User: The target is very short patch repair endonuclease from Xanthomonadales.

Target sequence: MVDVMTIAQRSAAMAKIKGNNTAPERWVRNVLWHAGFRYRLHSKALPGRPDLVLARWDAAILVHGCFWHHHDDCPLFRIPATRPEFWIPKLEANAARDRRVVSSLTEAGWRSLVIWECAIRFAPLASAELMVSWLSDWRPSAQLEWRVSGVAEQSMAHVGTFP

Starting nanobody: EVQLVESGGGVVQPGGSLRLSCVASRIDVSDYSMAWYRQTPGNQRDWLATISFEDRTRYADSVKGRFTVSRDNAKNTVYLQMNSLRPEDTALYYCRDKIGQYWGQGTLVTVSS

Structure prediction before any mutation:
Amino acid sequence: MVDVMTIAQRSAAMAKIKGNNTAPERWVRNVLWHAGFRYRLHSKALPGRPDLVLARWDAAILVHGCFWHHHDDCPLFRIPATRPEFWIPKLEANAARDRRVVSSLTEAGWRSLVIWECAIRFAPLASAELMVSWLSDWRPSAQLEWRVSGVAEQSMAHVGTFP
Amino acid sequence: EVQLVESGGGVVQPGGSLRLSCVASRIDVSDYSMAWYRQTPGNQRDWLATISFEDRTRYADSVKGRFTVSRDNAKNTVYLQMNSLRPEDTALYYCRDKIGQYWGQGTLVTVSS
Repeated sequence: MVDVMTIAQRSAAMAKIKGNNTAPERWVRNVLWHAGFRYRLHSKALPGRPDLVLARWDAAILVHGCFWHHHDDCPLFRIPATRPEFWIPKLEANAARDRRVVSSLTEAGWRSLVIWECAIRFAPLASAELMVSWLSDWRPSAQLEWRVSGVAEQSMAHVGTFP
Repeated sequence: EVQLVESGGGVVQPGGSLRLSCVASRIDVSDYSMAWYRQTPGNQRDWLATISFEDRTRYADSVKGRFTVSRDNAKNTVYLQMNSLRPEDTALYYCRDKIGQYWGQGTLVTVSS
């Protein structure tokens, strides 16, 4: 049953966030598992091998580290001081590939949710609630990112126009 | 082995309608997100519509407003009602569960004068 996160499921997921220094992907897996969702990991059948695939929910989840995926206007993203001429094109290429992956998933009939590391790190409770509701309310492709006002769900309604 | 058998295709004039059927065996369509795709020769399969296990529906922009996906759990069948058909809808149509690897033979829809 995956329709509503119980108080106990929420408490268990939040305790793991507070008590563990886990990788963002492992955190997402734990939240969704304890909320009653089931998924496949890193499916080769889908563009970009999304971190989680929830076929019952028409959903693919991509967990993005803010540095490696060039998260604009983010406190967790900074161009390295050494060899910026190497890093800038590499990080920009990663961002371009990420946009193509979201486009391809949409064209293949999947909803995608990009969950940024900053959302997980700075607002884990709100991020967990948004992730679960995004799935169960059948919301369109989006990203979850932290901003000064807190975590925000930003629509990715137009393929190829996302950062 | 899971089998999905599509039927209901045929030749129809522009503006016409067809209802496609997809009968499933060895899975219950009520437990899965089921989807319709179509394919023209030399091209990859295009996603058209999905119906979720909660009867939520999603459509590709090219068919939204013209096509309706539905299912009848008692008959273990998924339908695609296609209205206002256009020549560019001519294709081989397939149904599929979203996680499966199985493609059937498809059912041919030809829209021409």

Expert: All structures and binding effects here are computational predictions, not experimental measurements.

User: What does T50I+R58G, in the nanobody's CDR2, do?

Expert: This mutant is predicted to bind far worse, so the starting design remains the parent. Binder T50 only grazes the target, but binder R58 forms a salt bridge with target D58 and hydrogen-bonds to the target's G109 backbone. Losing that arginine is a plausible cause, though the substitutions come together and the mutant cannot be placed reliably.

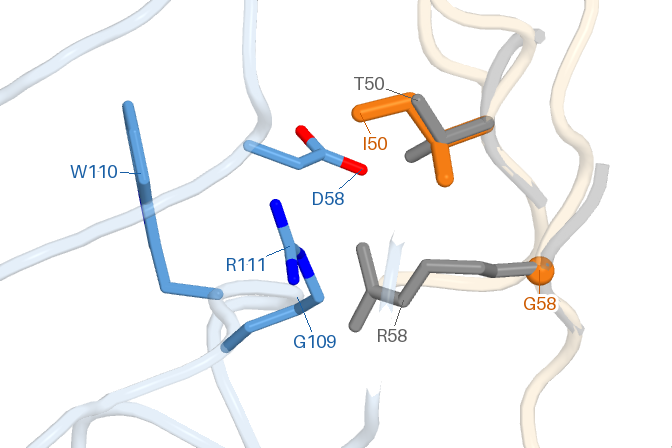
T50I+R58G overlaid on the parent's pose near target D58, G109 and R111, with old side chains gray, new ones orange and target residues blue. Dashes in these pictures mark polar contacts in a single prediction; the description keeps to bonds found in a majority of the models.

User: What about R56H in CDR2?

Expert: R56H is predicted to bind better and becomes the parent. Both arginine and histidine rest against target W138, so the contacts leave the gain unexplained.

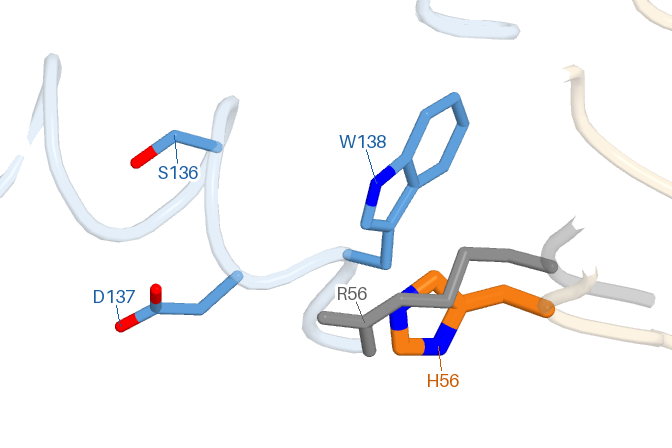
Binder R56H beside target D137 and W138.

User: And I99E, in CDR3?

Expert: Better binding is predicted, and I99E is carried forward. Isoleucine scarcely reaches target A55, whereas glutamate sits against it. Binder R58 also loses a close approach to the similarly charged target R111, which may help.

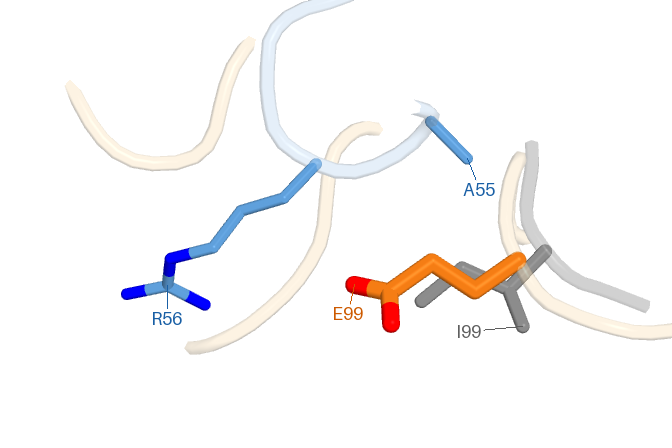
I99E near target A55 and R56.

User: How does S52W in CDR2 fare?

Expert: It is predicted to bind far worse and is dropped. The parent's small serine lies against target W138. Tryptophan may be too bulky there, but the mutant has no dependable pose to confirm that.

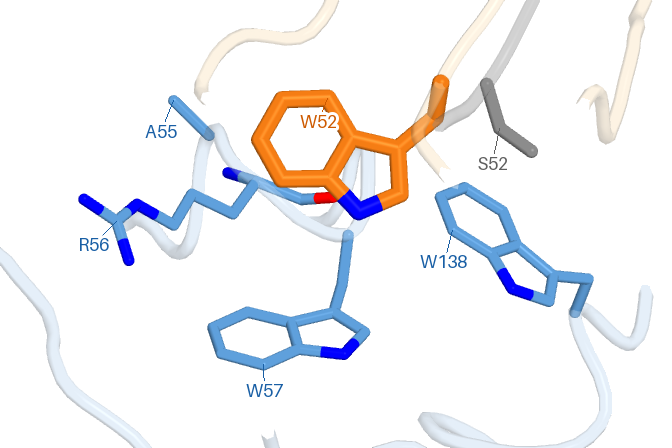
S52W with target R56, W57 and W138.

User: What happens with T50N+K98L, spanning CDR2 and CDR3?

Expert: The pair is predicted to bind better, giving a new parent. Where threonine hardly touches, the amide of binder N50 hydrogen-bonds to target D58 and the G109 backbone. Binder L98 gives up lysine's salt bridge and hydrogen bond to those same residues, instead packing against them and target W110.

Elsewhere, binder S33 trades its bond to the target's R56 backbone for bonds to target D58 and the A55 backbone. Binder Y37 gains one to the target's A108 backbone, while binder E54 and H56 lose theirs to target W138. This mutant alone cannot divide the credit between its substitutions.

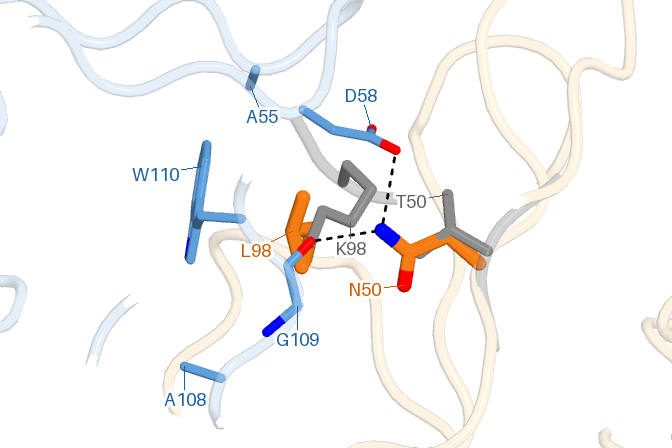
T50N+K98L beside target D58, G109 and W110.

User: What does F53P do in CDR2?

Expert: Predicted binding is about the same, and the parent keeps F53. Phenylalanine covers target R56, W57 and W138, while proline touches only R56. A new salt bridge from binder E54 to target R56 may offset the lost packing.

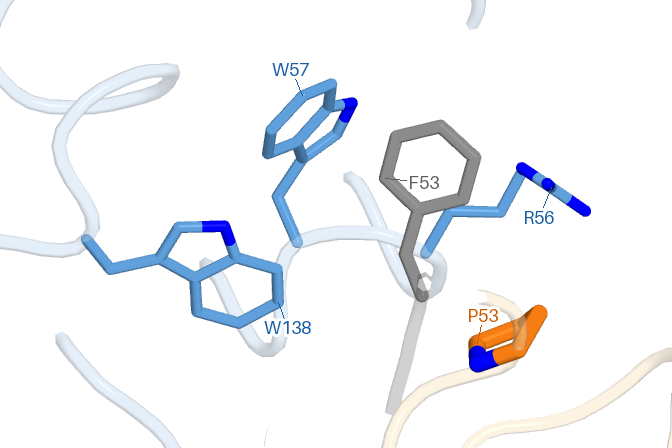
F53P with target R56, W57 and W138.

User: And N50I, in the same loop?

Expert: N50I is predicted to bind worse, so asparagine stays. Isoleucine's side chain cannot hydrogen-bond to target D58 or G109, and the nanobody adopts a different pose, with I50 against target P75, F122 and W146. This suggests the polar bonds help hold the parent in position.

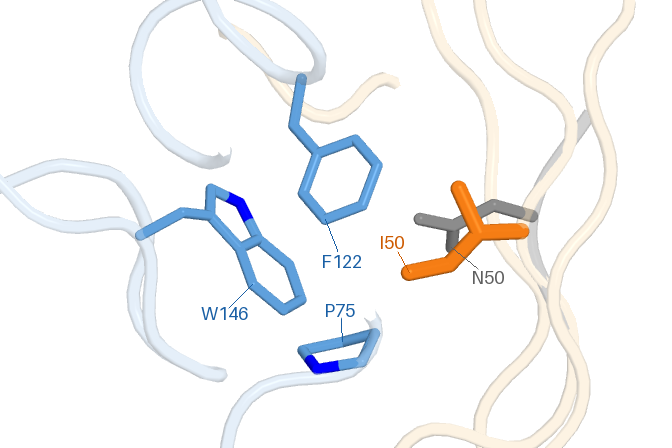
N50I near target P75, F122 and W146, with the parent overlaid on the mutant's pose.

User: What if CDR3 gets its isoleucine back, with E99I?

Expert: The prediction is essentially unchanged, and E99 is retained. In this parent, glutamate forms a salt bridge with target R40 and contacts target A55 and W110; isoleucine keeps only the W110 contact. Glutamate's earlier advantage apparently depends on the surrounding sequence.

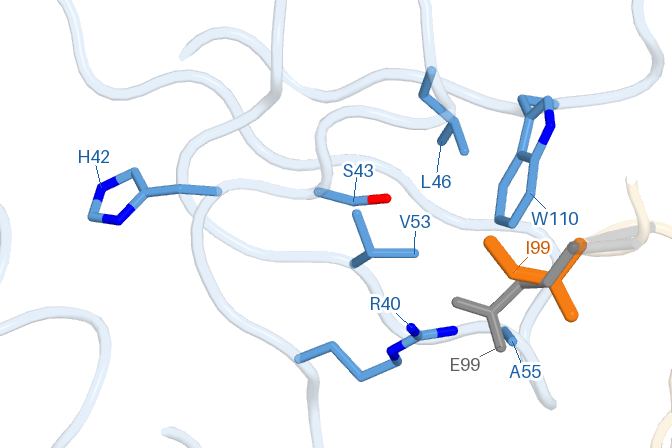
E99I near target R40, A55 and W110.

User: How about E99Y?

Expert: It is predicted to bind about as well as the parent, which stays. Tyrosine replaces the salt bridge with hydrogen bonds to target R40 and S43, and reaches target A45, L46 and V53. A broader footprint need not improve predicted binding.

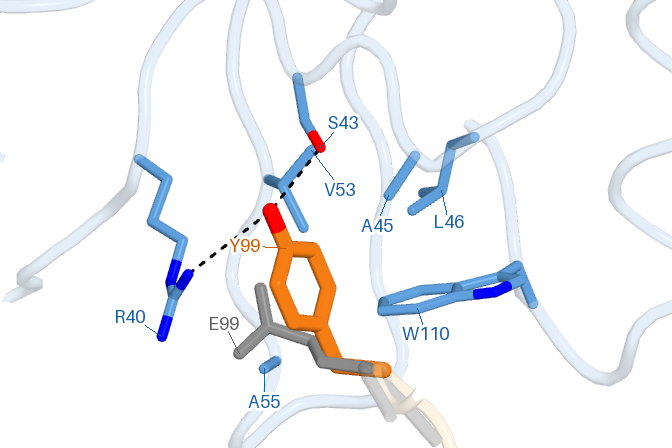
E99Y among target R40, S43, L46, V53 and W110.

User: What comes of S52E in CDR2?

Expert: Far worse binding is predicted, so serine remains. Binder S52 hydrogen-bonds to target D58 beside target W138. The mutant yields no trustworthy pose, but glutamate would bring extra length and a negative charge toward that aspartate. Together with S52W, this suggests there is little spare room.

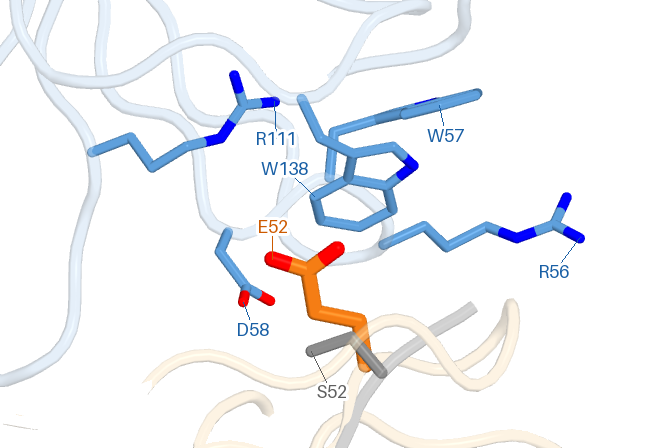
S52E overlaid on the parent's pose near target D58 and W138.

User: And the CDR2 substitution R58K?

Expert: This mutant is predicted to bind far worse and is discarded. Binder R58 pairs with target D58, bonds to the target's G109 backbone and lies against target R111. Lysine instead bonds to the target's W110 backbone, and binder Y37 and S52 lose hydrogen bonds too. Positive charge alone seems insufficient; arginine's broad, branched tip probably matters.

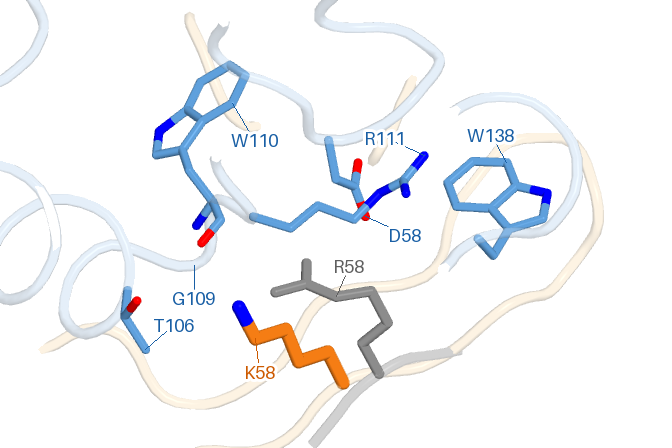
Binder R58K with target D58, G109, W110 and R111.

User: What does L98Y+E99Q do in CDR3?

Expert: The combination is predicted to bind far worse, and neither substitution is kept. Binder Y98 preserves leucine's packing partners and adds a bond to the target's G109 backbone, while Q99 loses contact with target R40 and W110. Binder S33 and S52 lose their bonds to target A55 and D58, respectively. Given the tolerance at position 99, tyrosine's bulk is the likelier cause, though it is not isolated.

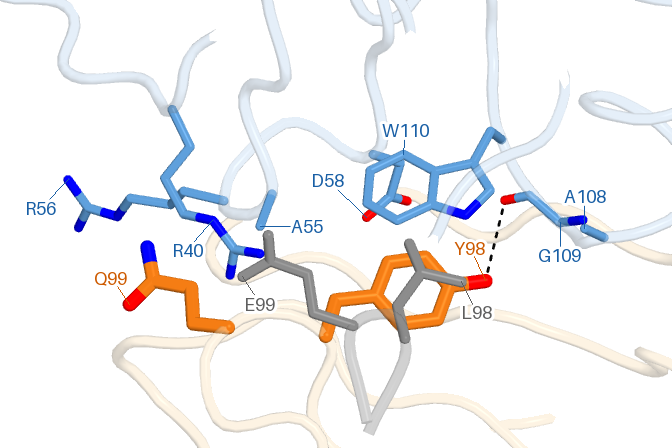
L98Y+E99Q near target R40, A55, D58, G109 and W110.

User: What about restoring the CDR2 threonine with N50T?

Expert: The reversal is predicted to bind far worse, so N50 stays. Threonine merely brushes target D58, losing asparagine's bonds to it and to target G109. The bonds from binder S33 to target A55 and binder S52 to target D58 also vanish. This isolates asparagine's importance, at least alongside binder L98.

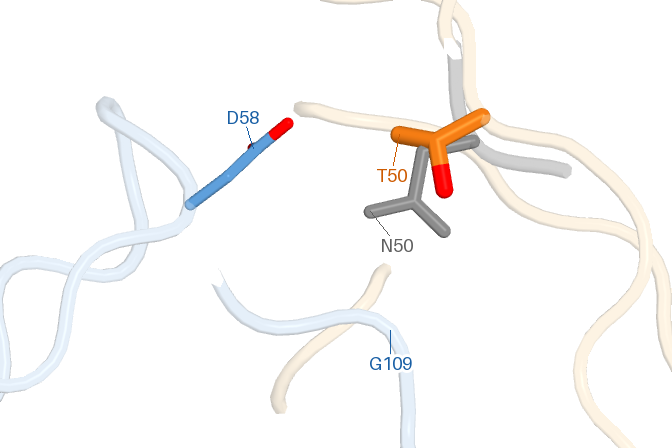
N50T beside target D58 and G109.

User: How does F53Y+R58Y in CDR2 turn out?

Expert: It is predicted to bind far worse, leaving the parent in place, and no reliable pose emerges. Tyrosine resembles binder F53 but cannot reproduce binder R58's salt bridge with target D58. The arginine loss is the stronger suspect given R58K, although F53Y may contribute.

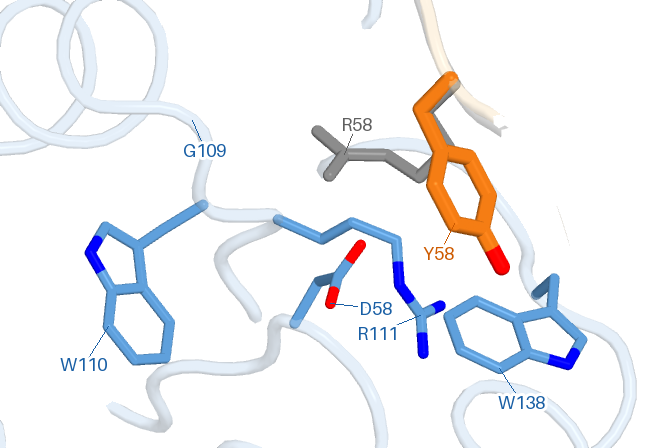
Binder R58Y overlaid on the parent's pose near target D58, G109 and R111.

User: And E99L in CDR3?

Expert: Predicted binding holds steady, and the parent keeps glutamate. Leucine lies against target R40, A55 and W110 without a salt bridge, again suggesting that this charge pair is dispensable.

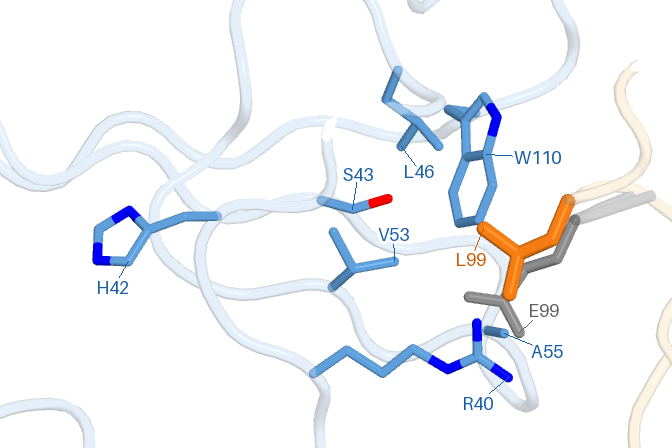
E99L with target R40, A55 and W110.

User: What about L98V next door?

Expert: Valine is predicted to bind far worse and is not adopted. Leucine spans target D58, G109 and W110, but the shorter valine reaches only W110. Binder S33, N50 and S52 also lose hydrogen bonds, so leucine's shape may support the neighboring polar network.

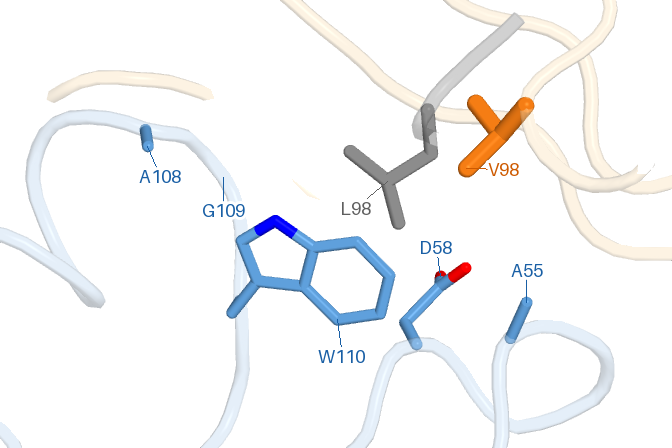
L98V near target D58, G109 and W110.

User: And L98N?

Expert: Worse binding is predicted, so leucine stays. Asparagine hydrogen-bonds to target D58 and still touches target W110, but loses the packing on target G109. Binder S33, Y37 and N50 lose their bonds to the target backbone, which the new bonding apparently cannot repay.

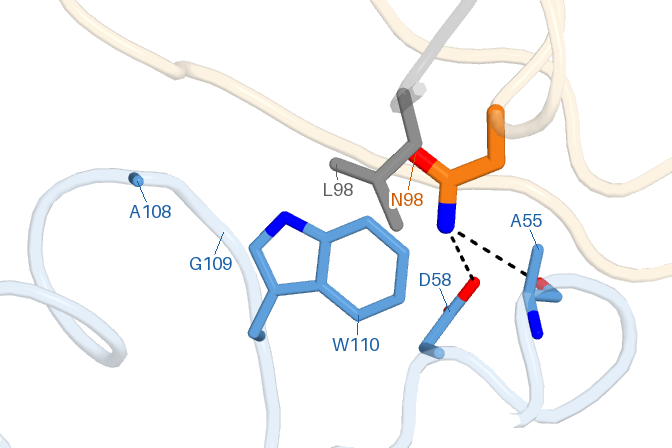
L98N beside target D58, G109 and W110.

User: Which design is best overall?

Expert: The nanobody carrying T50N+R56H+K98L+I99E is predicted to bind far better than the start, with a confidently modelled interface.

Final sequence: EVQLVESGGGVVQPGGSLRLSCVASRIDVSDYSMAWYRQTPGNQRDWLANISFEDHTRYADSVKGRFTVSRDNAKNTVYLQMNSLRPEDTALYYCRDLEGQYWGQGTLVTVSS

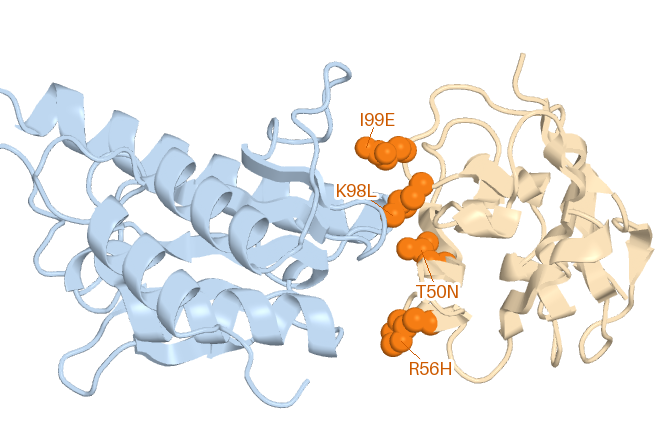
The final complex, with the target pale blue, the binder pale orange and side chains that differ from the start as orange spheres.

User: What does this target want from a binder?

Expert: The predictions favor a polar network around target D58 and the nearby backbone. On the binder, that means asparagine at 50, arginine at 58 and a small serine at 52, supported by S33, with leucine at 98 fitting against target D58, G109 and W110. Framework Y37 and W47 meet the target's E107 to G109 stretch, though they, like S33, are never varied.

Histidine is favored over arginine at binder position 56, beside target W138. Binder position 53 accepts phenylalanine or proline, and 99 accepts glutamate, isoleucine, leucine or tyrosine. The predictions argue against replacing binder R58 even with lysine, putting bulky or acidic residues at 52, using threonine or isoleucine at 50, or making 98 shorter or polar.